We start with a nanobody modelled against the copper chaperone CopZ from Maribacter, or possibly one domain of that protein.

Here is the target: MGIKLFISFFFLSALSFSDISAQESTSKIVMQTPNNITHATIAIDGMACQEGCANKIGANLKEAKGVLSADISFENKNGIIVFDPTVIGLEEIEHIITNTKFNNYVYTIKSIQINKE

And here is the starting design: QVQLVESGGGLVQPGGSLRLSCAASGIDFGIFASGWYRQAPGKQRELVARSLSKYSIKYADSVKGRFTISRDNDKSTVYLQMNSLKPEDTAVYYCNIRGRPAGSPIAEDSWGQGTQVTVSS

A model of the two together, with the target as the first chain:
């Protein structure tokens, strides 16, 4: 039984703490809880249907680390994406949308609204 | 370790222009968020401009139409173009960048040391 494995993993898991986050910068008001989640409503042009375009975009977004949910609507021409802004940035989410491959459709972003949180 | 180097501050007459730059090093991945804050003597630090992407930019009301935040992701550099400067814009300006430190899976907010902008006749 490796006692050193416990110590090693415990130190690594301590990194997931606040922690450590505390060390530095730390002391500042930026010491946020893990619940600092961002909600974005993204207007998306170029989708031709729910089943192909919108669902493919949603599937690609849900595979990205840091995306908690992605509700893409052809009828509303938008997506509602909930994500952890310390794991994934908005530009990467935008690139996933515009680079989604389904037939020869071209997806573009018209606007983004950050819905508090 | 993320390090921010701010430049472009200085003394300028009212109505003049300055361009602030903030170059980041030690980031593994692109900039997740960027912003400029300012603090005048005796006042609290206040937001000037914040950008999550070119589609999501917020300005303080007092600078709308005069200031423009932008970025060059290839150079990991954030800019603040300041036009039509007024004496009330006099402050220390701080860059804030959220980015992933080299070797880290998590982005962190980093702050510059500040650059003085003085607008006086």

Nothing here is measured: the structures are predictions, and every binding outcome is inferred from them. Residues are numbered sequentially along each chain, without an antibody scheme.

Let's see how the binder sits. In CDR1, F29 rests on target E92, and F32 covers target V87, I88 and G89. In CDR2, L52 meets target L90 and I114, S53 hydrogen-bonds to target E94, and Y55 lies against target E94, I109 and I112. The framework reaches target E91 through a salt bridge from R71 and a hydrogen bond from N73. In CDR3, A107 sits against target T86, their backbones hydrogen-bonded. This is our baseline, a name that always goes to the best design so far.

## Variant 1: F32L and I106G

We begin by shrinking binder F32, which covers target V87 through G89, and I106, which grazes target T86 and V87. The pair is predicted to diminish binding sharply. No reliable pose emerges, so we can only suspect that leucine covers this loop less well than a flat ring, or that glycine loosens CDR3.

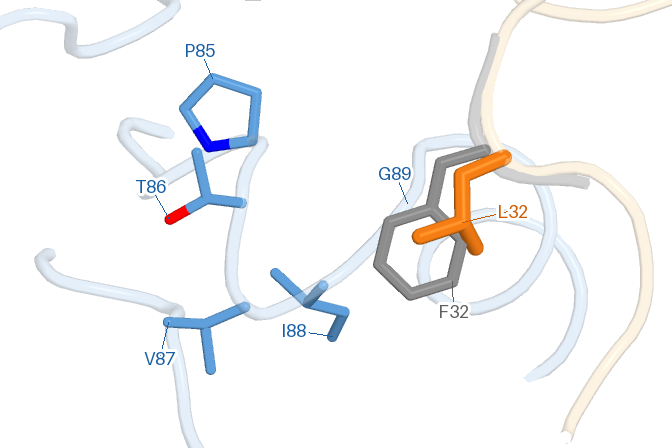
F32L overlaid on the baseline pose, with the old side chain gray, the new one orange and target P85 through G89 blue. The close-ups each come from a single predicted structure, whose polar contacts are dashed; the text goes by what most predictions agree on, which may be fewer bonds.

## Variant 2: S56T and I106N

Both binder positions are peripheral: S56 brushes target L90 and I114, and I106 brushes target T86 and V87. Changing them is predicted to diminish binding greatly, so the baseline stays. T56 keeps its light contacts and also grazes target I112, while N106 gains a hydrogen bond to target T86. These contacts don't explain the loss, but notice that a new hydrogen bond guarantees nothing.

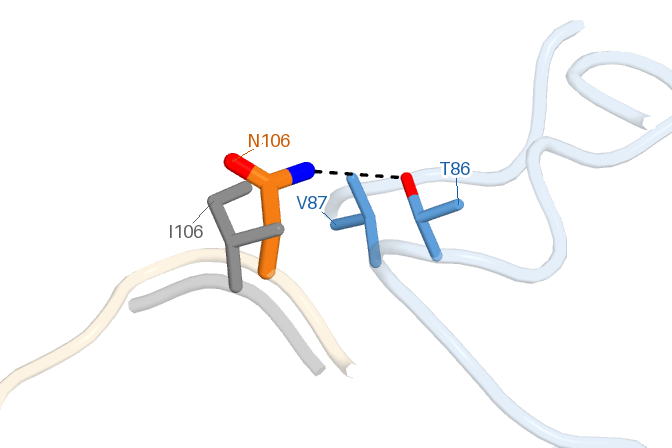
I106N beside target T86 and V87.

## Variant 3: S53N and A107V

Now we enlarge binder S53, the hydrogen-bond partner of target E94, and A107, whose backbone pairs with target T86. This is predicted to diminish binding severely, and the binder's placement becomes uncertain. Asparagine may be too long to reproduce serine's bond, or branched valine may disturb the backbone pairing.

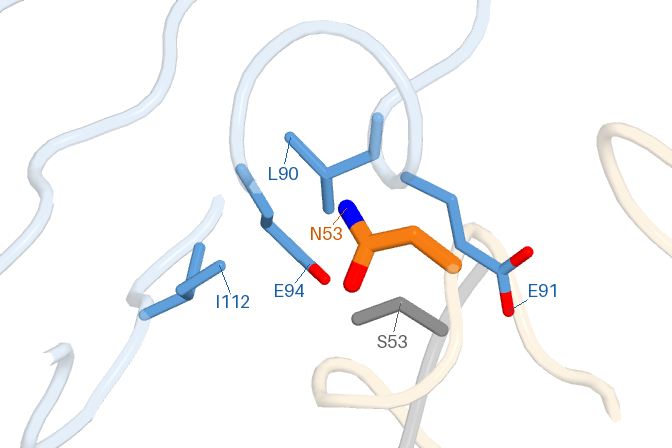
S53N superposed on the baseline pose, near target L90, E91, E94 and I112.

## Variant 4: S53G and Y55L

In CDR2, these mutations remove the hydroxyl that bonds to target E94 and the ring that lies on target E94, I109 and I112. Together they are predicted to diminish binding by a wide margin. There is no dependable pose to inspect, though disturbing both partners of that glutamate is a plausible cause.

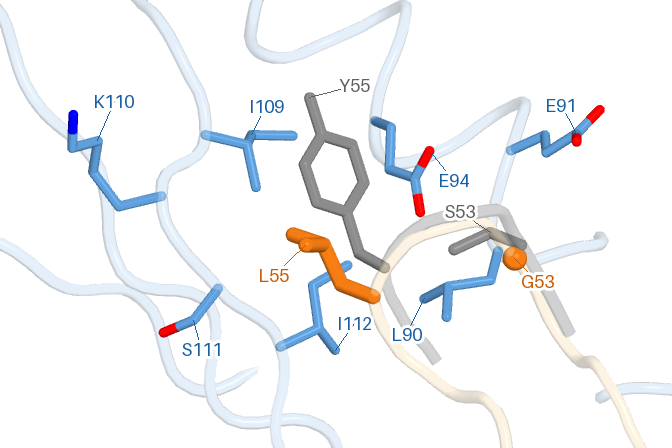
Y55L and S53G placed on the baseline pose, with target L90, E91, E94 and I109 through I112.

## Variant 5: F29T and A107G

Binder F29 rests on target E92, and A107 on target T86. Making both smaller is predicted to diminish binding strongly, leaving no convincing arrangement of the chains. Threonine offers less surface than phenylalanine, and glycine may make CDR3 too flexible to hold its backbone bond.

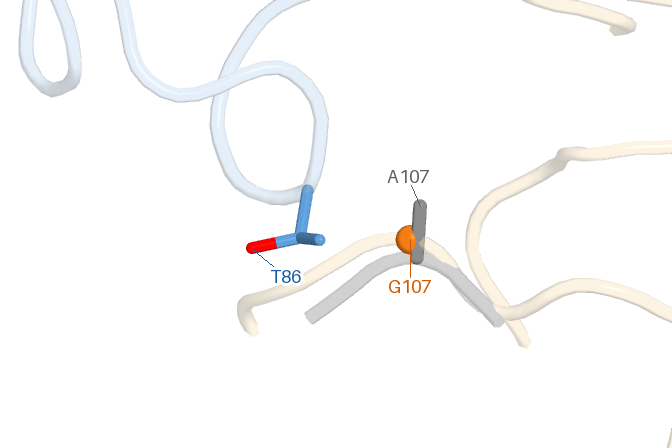
A107G overlaid on the baseline pose, next to target T86.

## Variant 6: Y55K and S56M

Lysine replaces the binder's ring on target E94, I109 and I112, and methionine replaces the serine that skims target L90 and I114. The combination is predicted to diminish binding steeply, and its pose is unresolved. Lysine could in principle pair with the glutamate, but it probably makes a poor cover for the isoleucines.

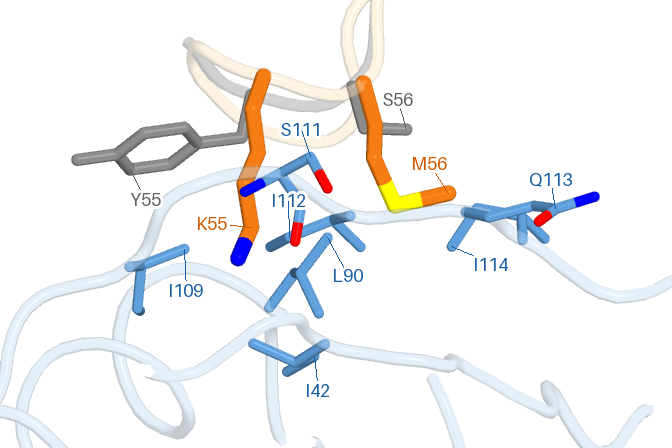
Y55K and S56M on the baseline pose, among target residues including L90, I109, I112 and I114.

## Variant 7: L52K and Y55F

Binder L52, against target L90 and I114, becomes charged, while Y55, against target E94, I109 and I112, loses its hydroxyl. This variant is predicted to diminish binding heavily. It has no trustworthy pose. The cost of burying lysine among hydrocarbon side chains is a reasonable suspect, though the mutations aren't separated here.

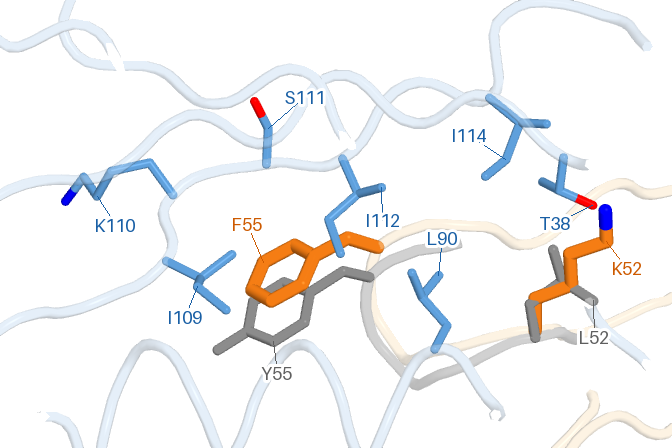
Y55F and L52K superposed on the baseline pose, near target T38, L90, I109, I112 and I114.

## Variant 8: Y55F and R98D

Again we trim binder Y55, over target E94, I109 and I112, this time also reversing the charge of R98, which just reaches target P85. The result is predicted to diminish binding greatly, with no clear placement. That faint contact explains little, although aspartate may be unwelcome near an already acidic site. Our baseline is still the starting design.

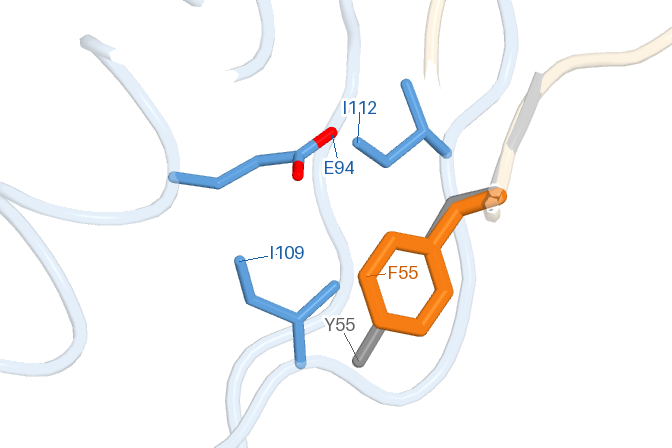
Y55F laid over the baseline pose, with target E94, I109 and I112.

## Variant 9: R50N and S56A

Binder R50 has no consistent target contact, and S56 only brushes target L90 and I114. Replacing them is predicted to boost binding, and both mutations enter the baseline.

The new residues touch only lightly, N50 at target Q32 and T33, and A56 at target L90 and I114. The firmer gains are elsewhere: binder F32 now meets target T86, binder A33 meets target T33, and binder R45 meets target I29. Perhaps removing a bulky arginine lets this stretch of the target settle closer, while alanine suits its nonpolar neighbours. We can't credit either alone.

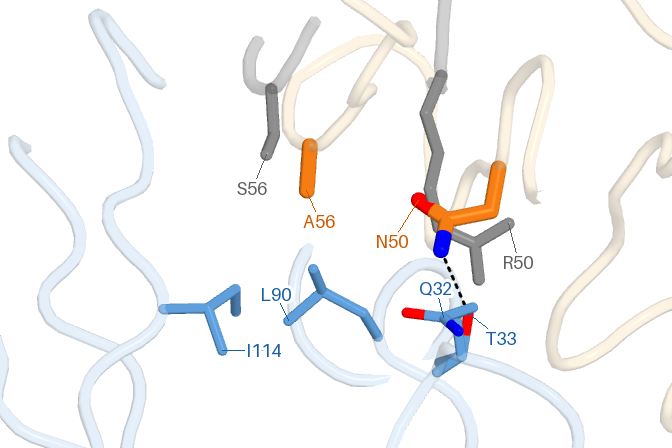
S56A and R50N with target Q32, T33, L90 and I114.

## Variant 10: S53M and N96Y

In the new baseline, binder S53 touches target L90 as well as bonding to target E94, and N96 rests on target M31. Enlarging both is predicted to diminish binding drastically. No credible pose remains. Methionine cannot donate serine's hydrogen bond, and either large side chain could crowd the interface.

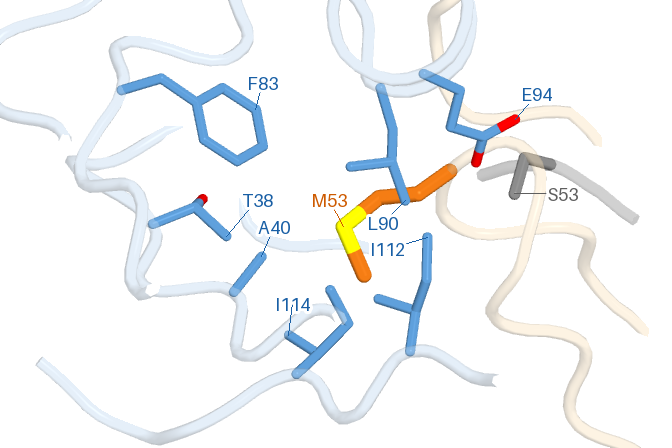
S53M overlaid on the baseline pose, amid target residues including F83, L90, E94 and I112.

## Variant 11: Y55F and N96D

We take the hydroxyl from binder Y55, on target E94, I109 and I112, and put a negative charge at N96, on target M31. Doing so is predicted to diminish binding sharply.

F55 keeps the ring's contacts, but D96 has no steady partner, and the pose shifts. Binder F32, A33 and Y37 lose their packing against target T86, T33 and Q32, respectively. That points toward aspartate, which is costly to strip of water beside a methionine, though this remains an inference.

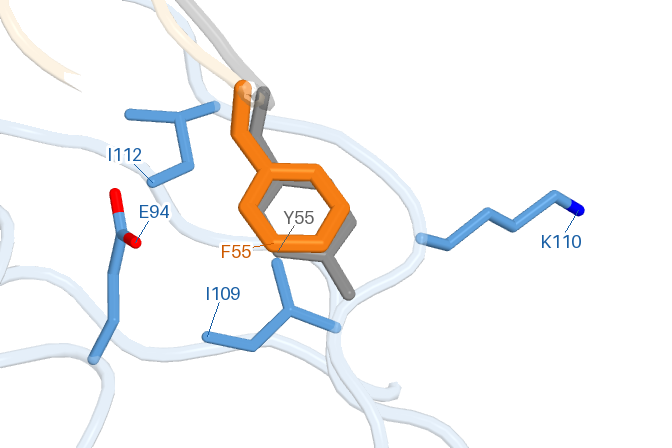
Y55F against target E94, I109, K110 and I112.

## Variant 12: N50S and P105A

Binder N50 lightly touches target Q32 and T33, as P105 does target T86 and V87. These mutations are predicted to leave binding about the same, and neither is kept. S50 still grazes target T33, A105 retains proline's faint contacts, and binder W111 picks up target V30. Apparently neither asparagine nor proline is essential here, which fits the idea that position 50 mainly needs to leave room.

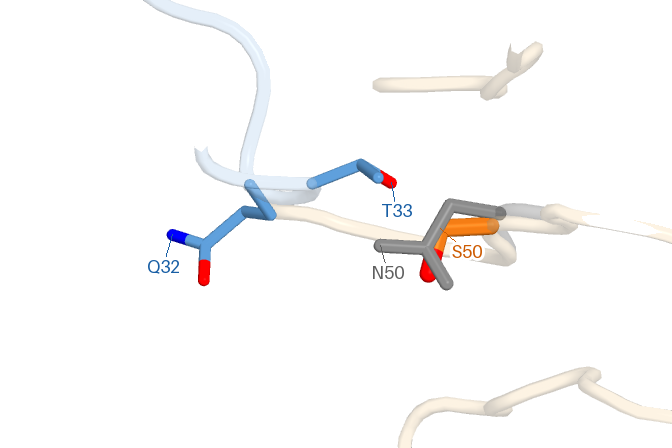
N50S beside target Q32 and T33.

## Variant 13: S53Q and Y55E

Glutamine lengthens binder S53, at target L90 and E94, and glutamate replaces the Y55 ring, at target E94, I109 and I112. The pair is predicted to diminish binding severely. Without a reliable pose we lean on chemistry: the new glutamate may repel target E94, and glutamine may not fit serine's space.

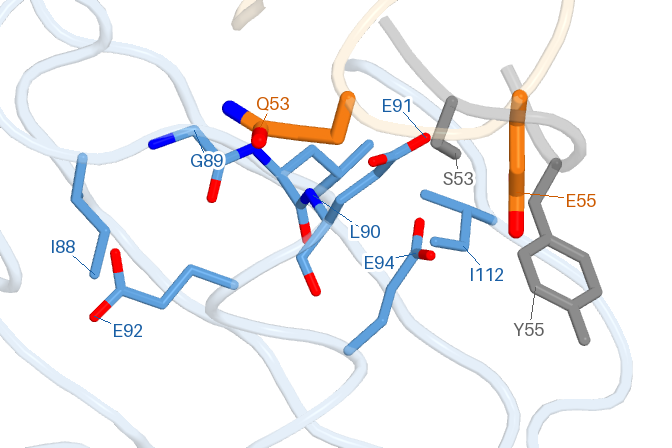
S53Q and Y55E placed on the baseline pose, near target I88 through E92, E94 and I112.

## Variant 14: L52M and Y55F

Binder L52 currently touches target T33, L90 and I114, and Y55 lies on target E94, I109 and I112. These conservative mutations are predicted to boost binding, so they join R50N and S56A in the baseline.

M52 keeps leucine's partners and adds target P34 and F83. F55 keeps tyrosine's and adds target K110, while binder W111 gains target M31. Methionine's longer, flexible chain probably reaches further into this hydrophobic patch. Y55F also appears in three unfavourable variants, so its companion seems to matter, and its own contribution is unknown.

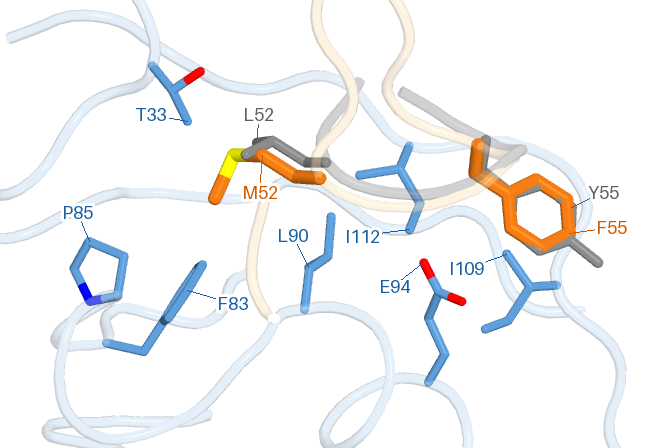
L52M and Y55F with target T33, F83, P85, L90, E94, I109 and I112.

## Variant 15: F55L and A107L

Leucine now replaces both binder F55, which spans target E94, I109, K110 and I112, and A107, which pairs with target T86. The exchange is predicted to diminish binding greatly.

L107 preserves the backbone bond and adds target V87, but L55 holds only target I109 and I112. Binder M52 loses target T33 and F83, and binder F32 loses target I88. Fresh contacts from binder Y37, S53 and R98 apparently don't compensate for thinner packing at the centre.

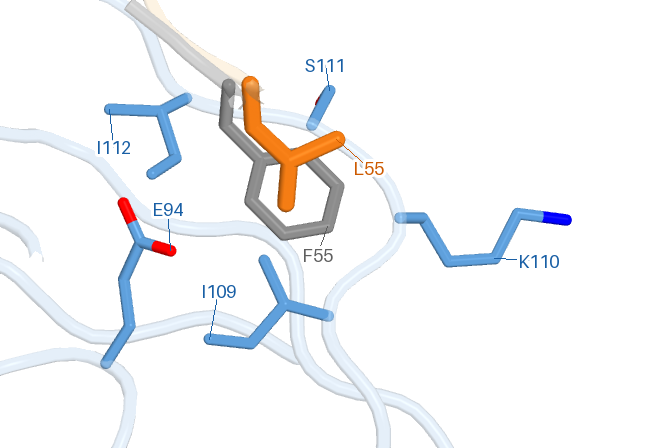
F55L beside target E94 and I109 through I112.

## Variant 16: F32L and F55L

Here two binder rings become leucines: F32, over target T86 through G89, and F55, over target E94, I109, K110 and I112. This is predicted to diminish binding, plainly though less severely than the previous variant.

L32 reaches only target G89, and L55 only target I109 and I112. Binder R100 gains a hydrogen bond to the backbone of target V87. Leucine is hydrophobic too, so the likely shortfall is in size and shape.

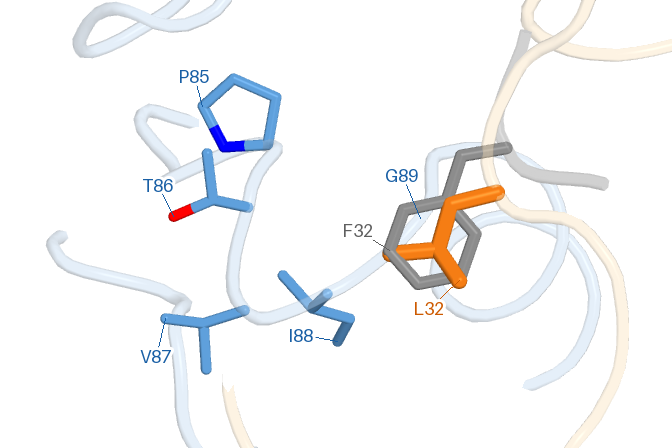
F32L along target P85 through G89.

## Variant 17: F55V and A56I

We shrink binder F55, on target E94, I109, K110 and I112, and enlarge A56, which skims target L90 and I114. Moving bulk this way is predicted to diminish binding steeply, and no dependable pose results. Valine is probably too short to replace the ring, and isoleucine may crowd the position next door.

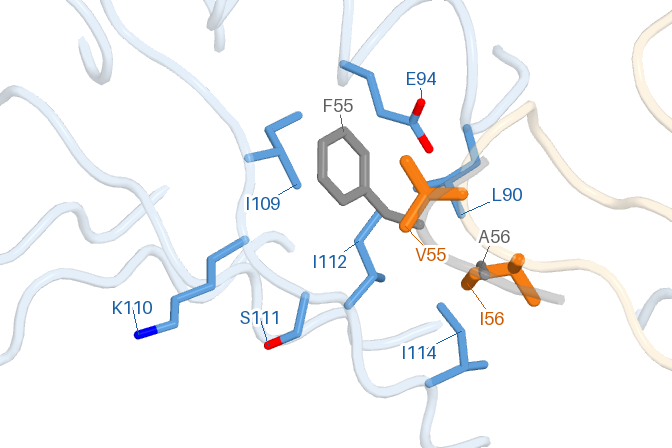
F55V and A56I superposed on the baseline pose, with target L90, E94, I109 through I112 and I114.

## Variant 18: R98Y and P105F

In this baseline, binder R98 hydrogen-bonds to the backbone of target T33 and P34 and rests on target N35, while P105 grazes target T86 and V87. Putting aromatic rings at both is predicted to diminish binding strongly. The pose is uncertain, but tyrosine probably cannot match arginine's several donors for backbone carbonyls, and replacing proline may reshape CDR3.

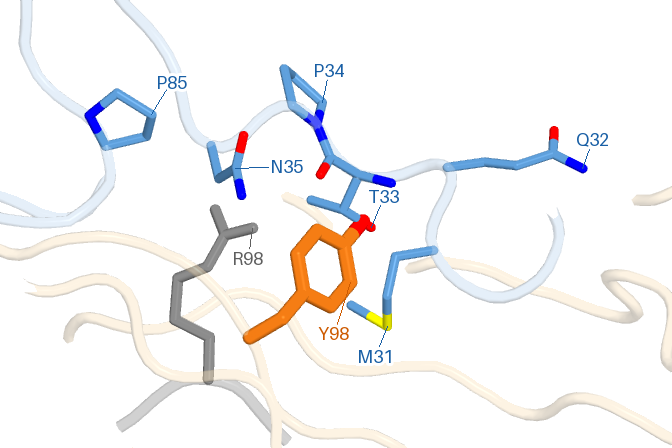
R98Y overlaid on the baseline pose, near target M31 through N35 and P85.

## What this target wants

The best design is variant 14, carrying R50N, L52M, Y55F and S56A, all in CDR2. Together they are predicted to boost binding greatly over the start, and the interface is modelled with confidence.

Here is its sequence: QVQLVESGGGLVQPGGSLRLSCAASGIDFGIFASGWYRQAPGKQRELVANSMSKFAIKYADSVKGRFTISRDNDKSTVYLQMNSLKPEDTAVYYCNIRGRPAGSPIAEDSWGQGTQVTVSS

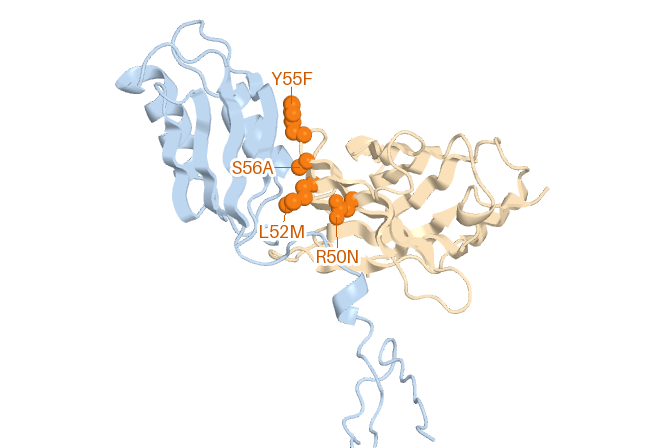
The whole final complex, with the target pale blue, the binder pale orange and the side chains that differ from the start as orange spheres.

So what should you take away? The predictions favor broad nonpolar coverage: phenylalanine at binder 32 over target T86 through G89, methionine at binder 52 reaching target F83, L90 and I114, and an aromatic ring at binder 55 across target E94, I109, K110 and I112. Nearby they favor compact binder residues: asparagine or serine at 50 beside target T33, to which N50 hydrogen-bonds in the final model, serine at 53 for target E94, and alanine at 56.

Around that centre, the favored design keeps binder R71 and N73 on target E91, and uses binder Y37, R98 and A107 to hydrogen-bond with the target's backbone. Binder N96, D109 and W111 gather around target M31.

Because every mutation comes paired with another, the warnings about single positions are inferences. Still, the predictions argue against replacing the binder's rings at 32 and 55 with smaller aliphatic groups, placing charges at 52, 55 or 96, or giving up S53 or R98. They favor keeping those anchors and refining the fit around them with side chains of suitable size.